# Fitting a minibinder to the strands of a tail terminator

The site on this tail terminator posed a problem of mixed chemistry. Its surface was built largely from beta strands, where tyrosine, methionine and proline lay among acidic side chains, amides and exposed backbone groups. A binder had to cover the nonpolar parts without stranding polar groups that would otherwise be satisfied by water.

Target sequence: MSTPAEEGYNTRLITGVGQLLDDEGIGVFATTGTYAADAWAVFIGLTPDQPDRAITLMTYPVEDTDLTSMITGLQVRFRGQRDPREVENTSDAVYNLLHMREHYRLNDVPVNLSWRQSGAWMGQDQNQRIERVENFYLRTERESPHLKL

Starting minibinder, 89 residues: MDELIEQARRTIEEAREILARLNLSPRRRRRMEQAIDFKENLFREVIERHQRGLFQSEEDAREFLRQILDEQRRFLDHLRRILRREAGR

Backbone model:
């Protein structure tokens, strides 16, 4: 039975992003407590109805080979309240953190380069919460289940 | 706007046509299908929000569609390169 770490490239990458956002003070990831009133909660996959201020992460394939080098897409969705400036400020913080960043690690996954590929305002949800989406490409070294670091 | 929507649909259709012609492992095929599905869902979401008047402006929707189209065209070029190598053409 293989270990989760050896088979969990996408999980290691996306939890690494979540932890990085927390380490930088942009959002709160993997908490056991309550969120501060103005905190940005970081989620993976689906965005819960609460809290209002949420950053939701999802990965998707972009360029994939049987070799160790690849490009993985990272979609970052921002939902805030009615003031678009808080969403813009938070998305700018993520942009400054990831755009053209070289040679770093996300949960021990080496990232050679990351950059913003696209981004847009997505309007509002039914509760008039402002939404923005940014897609980043991450050029990484991906480990095969049969290879060792 | 209608032209961008039509271009989005054509890029998804072409990607699927190319993928159907490739001789890929089941795992690699699944990953390529996931890539196509992700972009298609994103196109649909943007188009639906536009039709519902949820964007602050039509220019916001148009700009995002252009960006996604550029991404999808690069993906198409990647698939075309794989097809040429595997087909020997």
């Amino acid at each position: 039975m293989s270990t989760p770490a050896e088979e969990g490239y996408n999980t290691r990458l996306i939890t690494g992003v979540g932890q990085l956002l927390d380490d930088e003070g942009i959002g709160v990831f993997a908490t056991t407590g309550t969120y501060a009133a103005d905190a940005w909660a970081v989620f993976i996959g689906l965005t819960p109805d609460q809290p209002d201020r949420a950053i939701t992460l999802m990965t998707y394939p972009v360029e994939d080979t049987d070799l160790t080098s690849m490009i993985t897409g990272l979609q970052v969705r921002f939902r805030g309240q009615r003031d678009p400036r808080e969403v813009e400020n938070t998305s700018d913080a993520v942009y400054n953190l990831l755009h053209m960043r070289e040679h770093y690690r996300l949960n021990d996954v080496p990232v050679n380069l990351s950059w913003r590929q696209s981004g847009a305002w997505m309007g509002q949800d039914q509760n008039q919460r402002i939404e923005r989406v940014e897609n980043f490409y991450l050029r990484t070294e991906r480990e095969s289940p049969h290879l060792k670091l | 706007m209608d032209e961008l929507i039509e271009q989005a649909r054509r890029t998804i259709e072409e990607a699927r046509e190319i993928l159907a012609r490739l001789n890929l492992s089941p795992r690699r095929r699944r990953r390529m299908e996931q890539a196509i599905d992700f972009k298609e869902n994103l196109f649909r979401e943007v188009i639906e929000r536009h039709q519902r008047g949820l964007f602050q402006s039509e220019e916001d929707a148009r700009e995002f569609l252009r960006q996604i189209l550029d991404e999808q065209r690069r993906f198409l070029d990647h698939l075309r390169r794989i097809l040429r190598r595997e087909a020997g053409r």

The binder faced the site with its second and third helices and the loop between them. Each design was made by editing the running best and was then compared with it. All structures and changes in binding described here were a computational model's predictions, and none was observed experimentally.

## Around the target's Met122 and Tyr60

The first design, p.Phe55Gly, left computed binding about level. In the binder's loop, Phe55 had rested against target Met122, whereas glycine only grazed target Gly123. Binder Gln56, however, took up contact with Met122 and hydrogen-bonded to the backbone of target Trp121, which may have offset the missing ring. The starting sequence remained the running best.

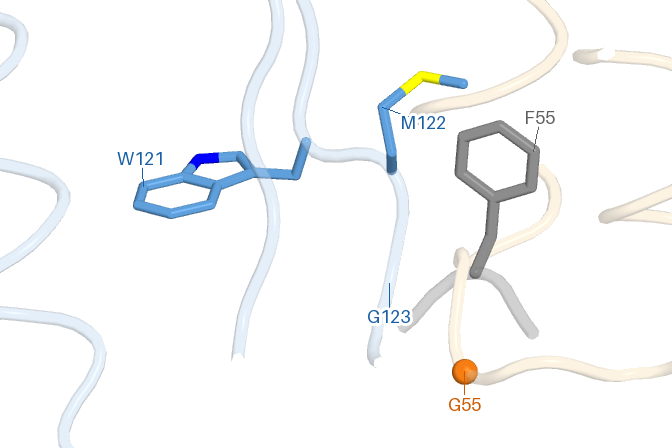
The p.Phe55Gly edit is shown near target Trp121, Met122 and Gly123, with the old side chain in gray, the new one in orange and target residues in blue. Throughout, dashed lines are the polar contacts of just the one model drawn; the discussion ignores those that don't recur across predictions.

With p.Lys39Phe, on helix 2, computed binding went up sharply. Lysine had only brushed target Tyr60 and Tyr137, while phenylalanine settled against Tyr60. An aromatic ring plausibly covered that tyrosine better than a flexible, charged chain that is costly to remove from water.

Other contacts rearranged too. Binder Arg31 traded its salt bridge with target Asp64 for a hydrogen bond to target Asn10. Binder Leu42 met target Met122, binder Arg49 moved its side-chain contact from Met122 to target Asp125, and binder Glu71 drew away from target Gln117. This design became the running best.

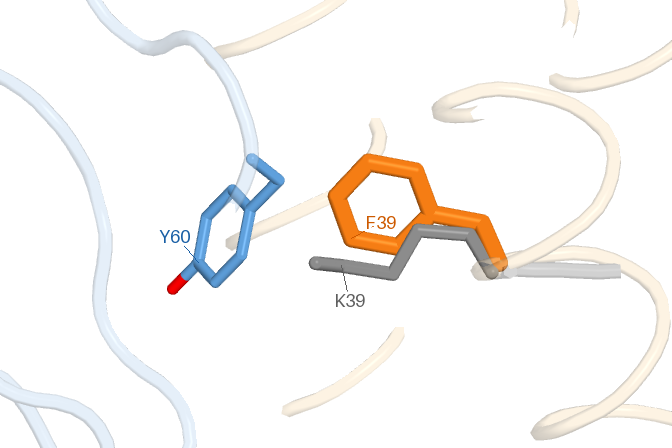
The p.Lys39Phe edit is shown beside target Tyr60, with the old binder laid onto the new pose.

The pair p.Phe55Leu + p.Glu71Gln brought a large predicted loss and was dropped. Leu55 still touched target Met122 but no longer Gly123. On helix 3, Glu71 had lain against target Tyr137 and hydrogen-bonded to both it and Tyr60; glutamine replaced all this with a hydrogen bond to target Gln117. Leaving the tyrosines may have been costly, but the two edits could not be judged separately.

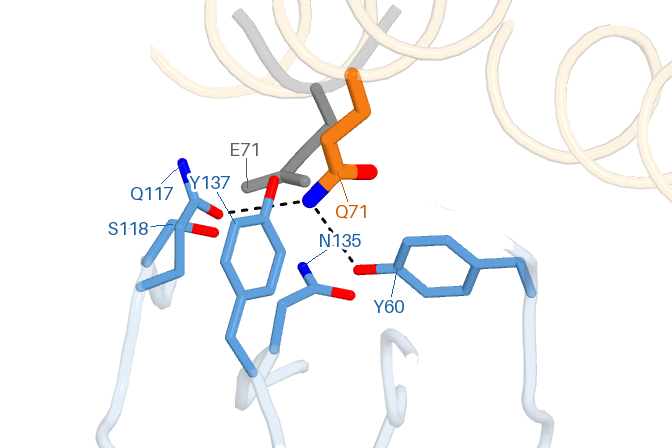
The p.Glu71Gln edit is shown among target Tyr60, Gln117, Ser118, Asn135 and Tyr137.

The design carrying p.Phe38Leu + p.Glu71Leu ranked better and became the running best, with Phe39 retained. On helix 2, Leu38 kept the phenylalanine's partners, target Met58, Tyr60 and Gln75. Leu71 gave up glutamate's hydrogen bonds but nestled against target Gln117, Asn135 and Tyr137. Binder Arg74 also gained contact with target Val62 and a salt bridge to target Glu63.

The glutamate's hydrogen bonds were therefore dispensable in this combination. Perhaps covering Tyr137 mattered more, since glutamate and leucine both did so and glutamine did not, although neither leucine edit could claim the gain alone.

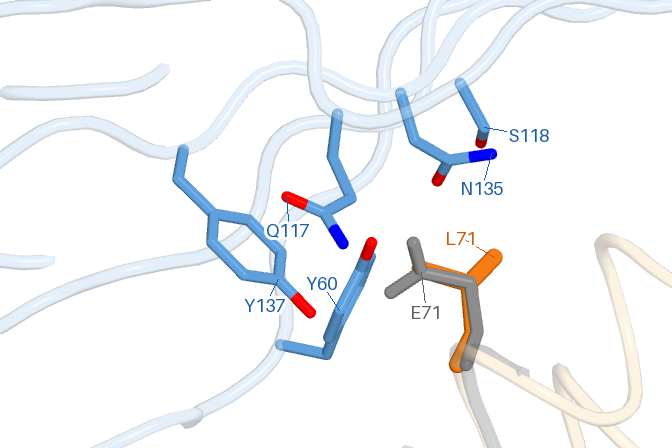
The p.Glu71Leu edit is shown among target Tyr60, Gln117, Ser118, Asn135 and Tyr137.

## The target's Met58 to Asp64 stretch and the flanks of the site

Computed binding hardly moved with p.Gln34Phe, which was not kept. In the running best, Gln34 on helix 2 had no lasting partner, and the ring merely skimmed target Met58 and Thr59. Binder Ala35 regained contact with target Pro61, while binder Arg31 lost its close fit to Tyr60 and Pro61. The added hydrophobic bulk apparently found little to cover.

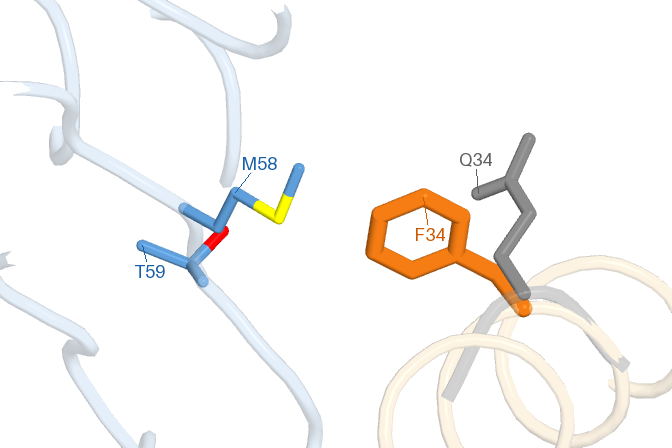
The p.Gln34Phe edit is shown near target Met58 and Thr59.

Together, p.Arg49Asn + p.Asp60Gln were predicted to weaken binding and were discarded. Arg49, on helix 2, had formed a salt bridge with target Glu131, hydrogen-bonded to the Met122 backbone and lain along Gln124 and Asp125, despite the like charge of target Arg77 nearby. The binder now docked differently, with Asn49 beside target Val62 and bonded to the Pro61 backbone. On helix 3, position 60 lost its faint contact with target Trp121. A short, neutral amide at 49 could not reproduce arginine's reach or charge, a possible cause of the move, though this pair alone could not establish it.

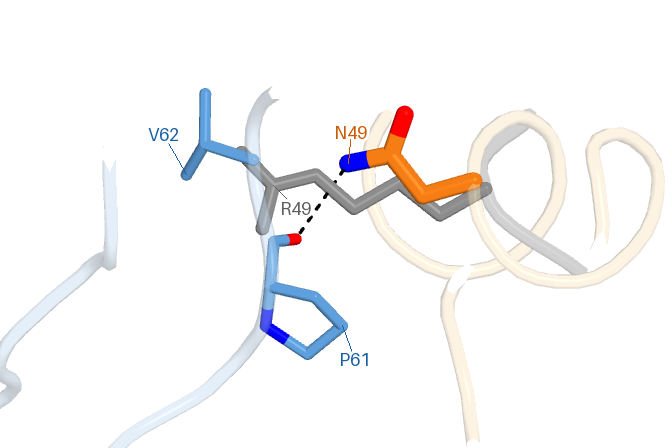
The p.Arg49Asn edit is shown near target Pro61 and Val62, with the old binder laid onto the new pose.

The edit p.His78Leu made no appreciable difference to the ranking. Histidine, on helix 3, had lain across target Val62, Glu63 and Asp64, whereas leucine leaned toward Pro61 and Val62. This looked like an even exchange of acidic neighbours for a nonpolar one, and His78 stayed.

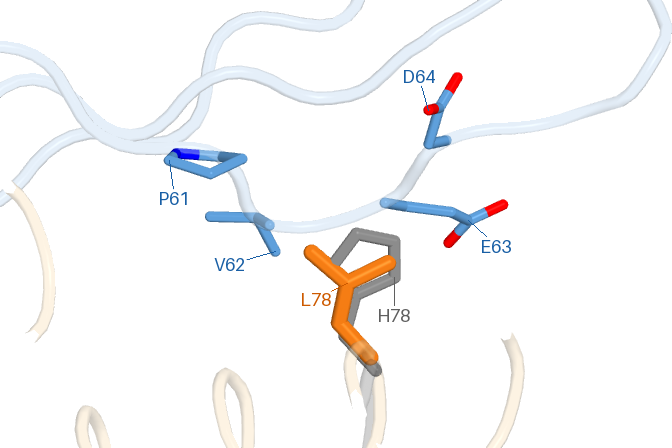
The p.His78Leu edit is shown along target Pro61, Val62, Glu63 and Asp64.

For p.Leu38Val + p.Arg74Tyr, computed binding went down, so the running best stood. The shorter valine still touched target Met58 and Tyr60 but fell short of Gln75. Tyr74, on helix 3, preserved contact with target Val62 and Tyr137 but could not form the salt bridge to Glu63. Binder Arg31 also lost its hydrogen bonds to target Thr59 and its contact with Tyr60. New contacts from binder Ala35, Leu42 and His78 evidently did not compensate, and the blame could not be divided between the edits.

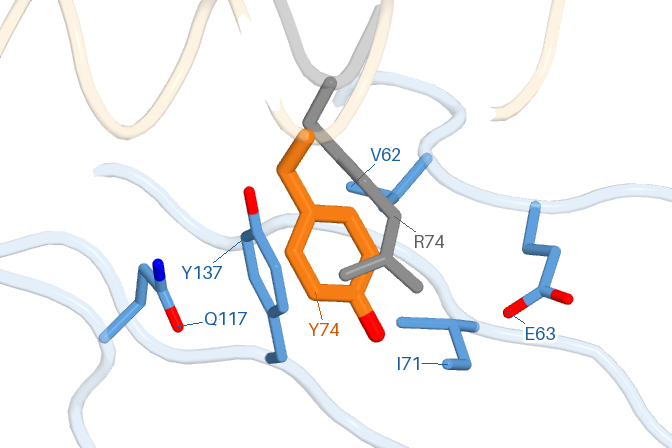
The p.Arg74Tyr edit is shown among target Val62, Glu63, Ile71, Gln117 and Tyr137.

The combination p.Arg52Trp + p.Arg81Phe ranked far worse and was rejected. Arg52 on helix 2 and Arg81 on helix 3 had only fleeting contact with target Gln126 and Glu63, respectively, and neither aromatic replacement found a stable partner. The binder shifted, losing salt bridges from its Arg28 to target Asp64 and from its Arg74 to target Glu63, as well as contact between its Phe64 and target Trp121. The arginines' direct contacts did not explain so large a loss. Removing positive charge near an acidic surface may have contributed.

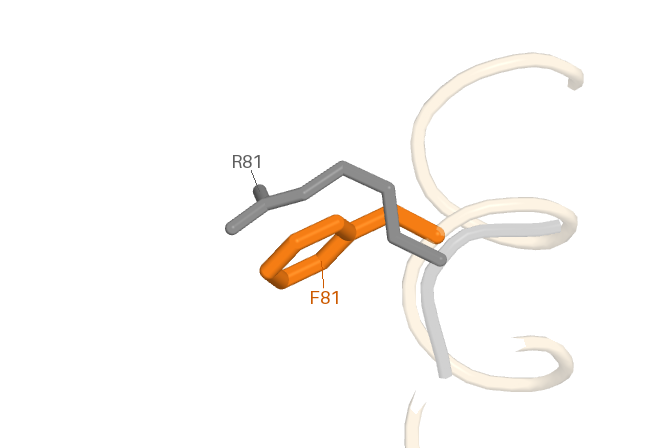
The p.Arg81Phe edit is shown with the old binder laid onto the new pose and no target residue close enough to be drawn.

## Along the target's Ser118 to Gln126 stretch

In the binder's loop, p.Leu54Arg was computed to be roughly neutral and was left behind. The backbone-to-backbone hydrogen bond with target Gln124 survived, and arginine added contact with target Gln124, Asp125 and Gln126. Touching more of this polar edge gave no clear return, perhaps because water served it about as well.

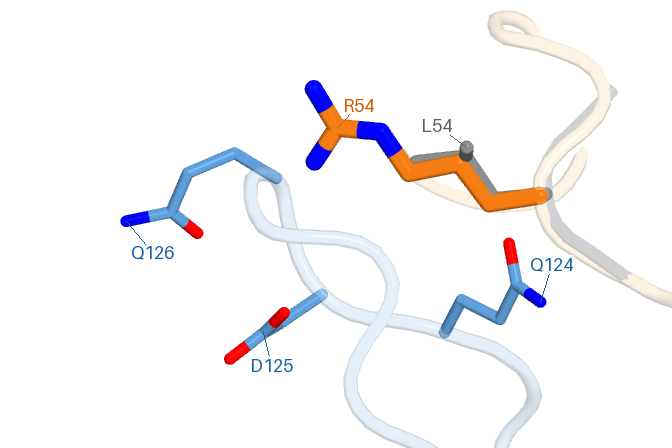
The p.Leu54Arg edit is shown beside target Gln124, Asp125 and Gln126.

The p.Gln67Glu design ranked alongside the running best without replacing it. Gln67, on helix 3, had lain over target Ser118 and Gly119 and hydrogen-bonded to the Gly119 backbone. Glutamate, which lacks the amide's donor group, kept only Ser118. Binder Arg74 also let go of target Val62 and Glu63, suggesting that neither that salt bridge nor the Gly119 bond was essential.

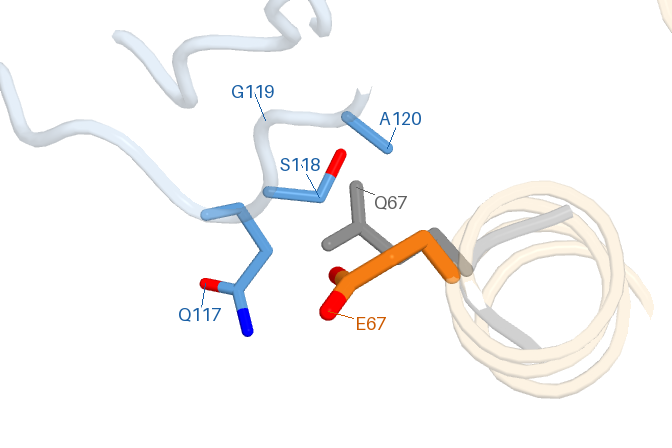
The p.Gln67Glu edit is shown near target Gln117, Ser118, Gly119 and Ala120.

On its own, p.Asp60Gln produced neither a clear predicted gain nor a loss, and was not adopted. Glutamine leaned on target Trp121, which aspartate had scarcely reached. Because this edit was tolerated alone, the earlier loss with p.Arg49Asn + p.Asp60Gln most likely came from removing Arg49.

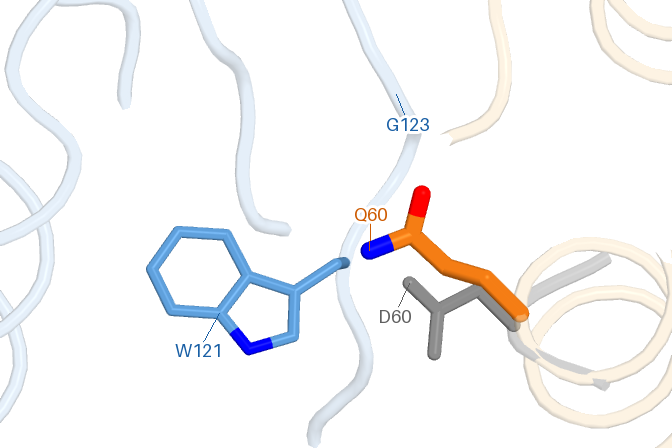
The p.Asp60Gln edit is shown near target Trp121 and Gly123.

## The target's Thr59 region and the rim

The single edit p.Arg31Ile was computed to be strongly unfavorable, and arginine was retained. From helix 2, Arg31 had hydrogen-bonded to target Asn10 and to both the side chain and backbone of Thr59, while lying against Asn10, Tyr60 and Pro61. Isoleucine kept only Pro61. Binder Arg74 again lost target Val62 and Glu63, but that had been tolerated before. The likelier cause was that a short, branched hydrocarbon could supply neither arginine's reach nor its hydrogen-bond donors.

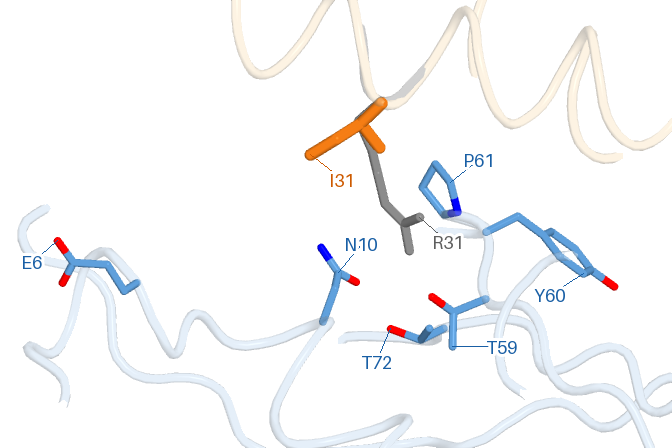
The p.Arg31Ile edit is shown among target Glu6, Asn10, Thr59, Tyr60, Pro61 and Thr72.

With p.Arg81Lys, computed binding held steady, and so did the running best. Lysine, like arginine, kept a positive charge just within reach of target Glu63. This fitted a role for charge at the rim without showing which aromatic edit had caused the earlier loss.

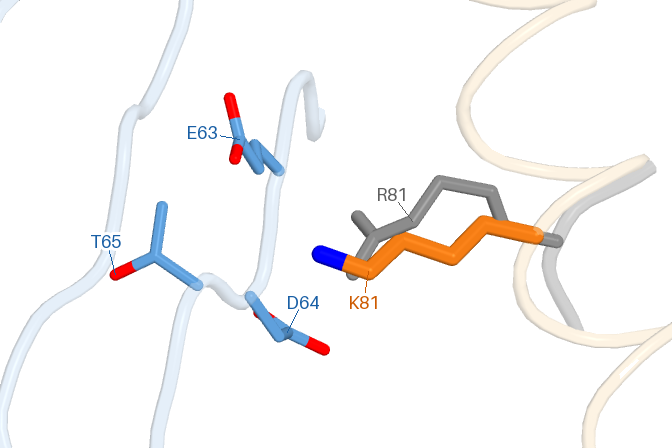
The p.Arg81Lys edit is shown near target Glu63, Asp64 and Thr65.

The ranking was essentially unchanged by p.Leu54Lys, which was not carried forward. Lysine added side-chain contact with target Gln124 and preserved the backbone hydrogen bond to it. Leucine, arginine and lysine all made that bond, which probably explained why they were interchangeable.

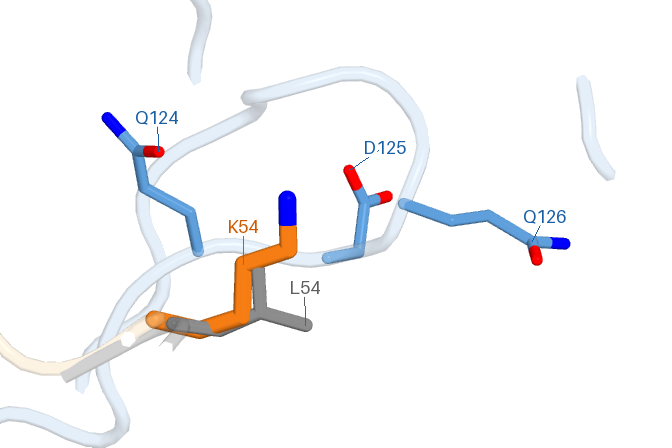
The p.Leu54Lys edit is shown beside target Gln124, Asp125 and Gln126.

The pair p.Gln67Lys + p.Phe75His came out about even in computed binding and was set aside. Lys67 kept contact with target Ser118 and the bond to the Gly119 backbone, though it no longer lay against Gly119. His75, on helix 3, rested on target Pro61 as phenylalanine had. Binder Phe64 lost target Trp121 and binder Arg74 lost its salt bridge to target Glu63, at little apparent net cost.

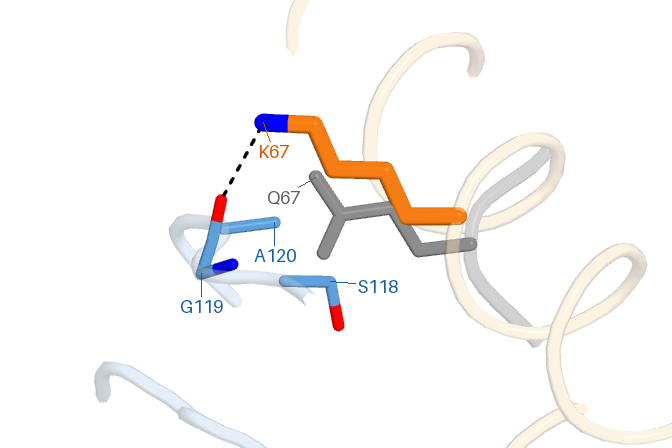
The p.Gln67Lys edit is shown near target Ser118, Gly119 and Ala120.

## The whole interface

The best design overall carried p.Phe38Leu + p.Lys39Phe + p.Glu71Leu. It ranked far better than the start, and its interface was predicted with confidence.

Final sequence: MDELIEQARRTIEEAREILARLNLSPRRRRRMEQAIDLFENLFREVIERHQRGLFQSEEDAREFLRQILDLQRRFLDHLRRILRREAGR

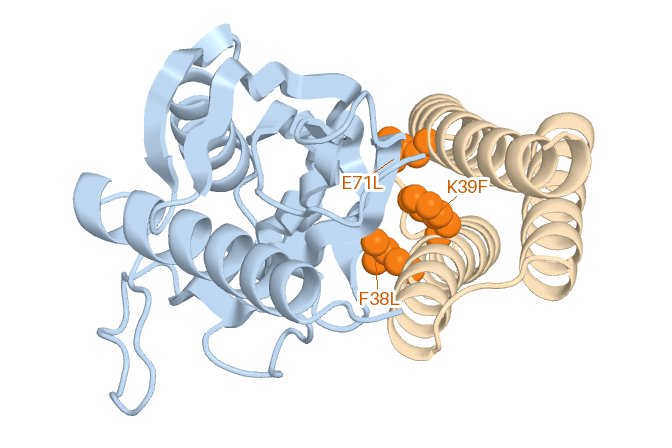
The whole final complex is shown with the target in pale blue, the binder in pale orange and the side chains that differ from the start as orange spheres.

The predictions favored nonpolar cover for the target's tyrosines. The clearest case was an aromatic ring at binder position 39, against target Tyr60. Leucines at 38 and 71, favored as a pair, spread that cover over target Met58 and Tyr137. Binder Leu42, Phe55 and Phe64 gathered around target Met122, although glycine was tolerated at 55 in the starting design, and Leu42 and Phe64 were never edited.

Around this core, the predictions favored long, positively charged hydrogen-bond donors: binder Arg31 for target Asn10 and Thr59 and, on less direct evidence, binder Arg49 for target Glu131 and the Met122 backbone. Binder positions 34, 54, 60, 67, 75, 78 and 81 accepted some alternatives without a predicted gain.

The changes to avoid were shortening either of those arginines and placing aromatic rings at both 52 and 81. Leu55 with Gln71, and Val38 with Tyr74, were also disfavored as pairs. Overall, the predictions favored hydrophobic side chains where they could lie against the target's own nonpolar surface, with arginine kept where it tied polar groups together.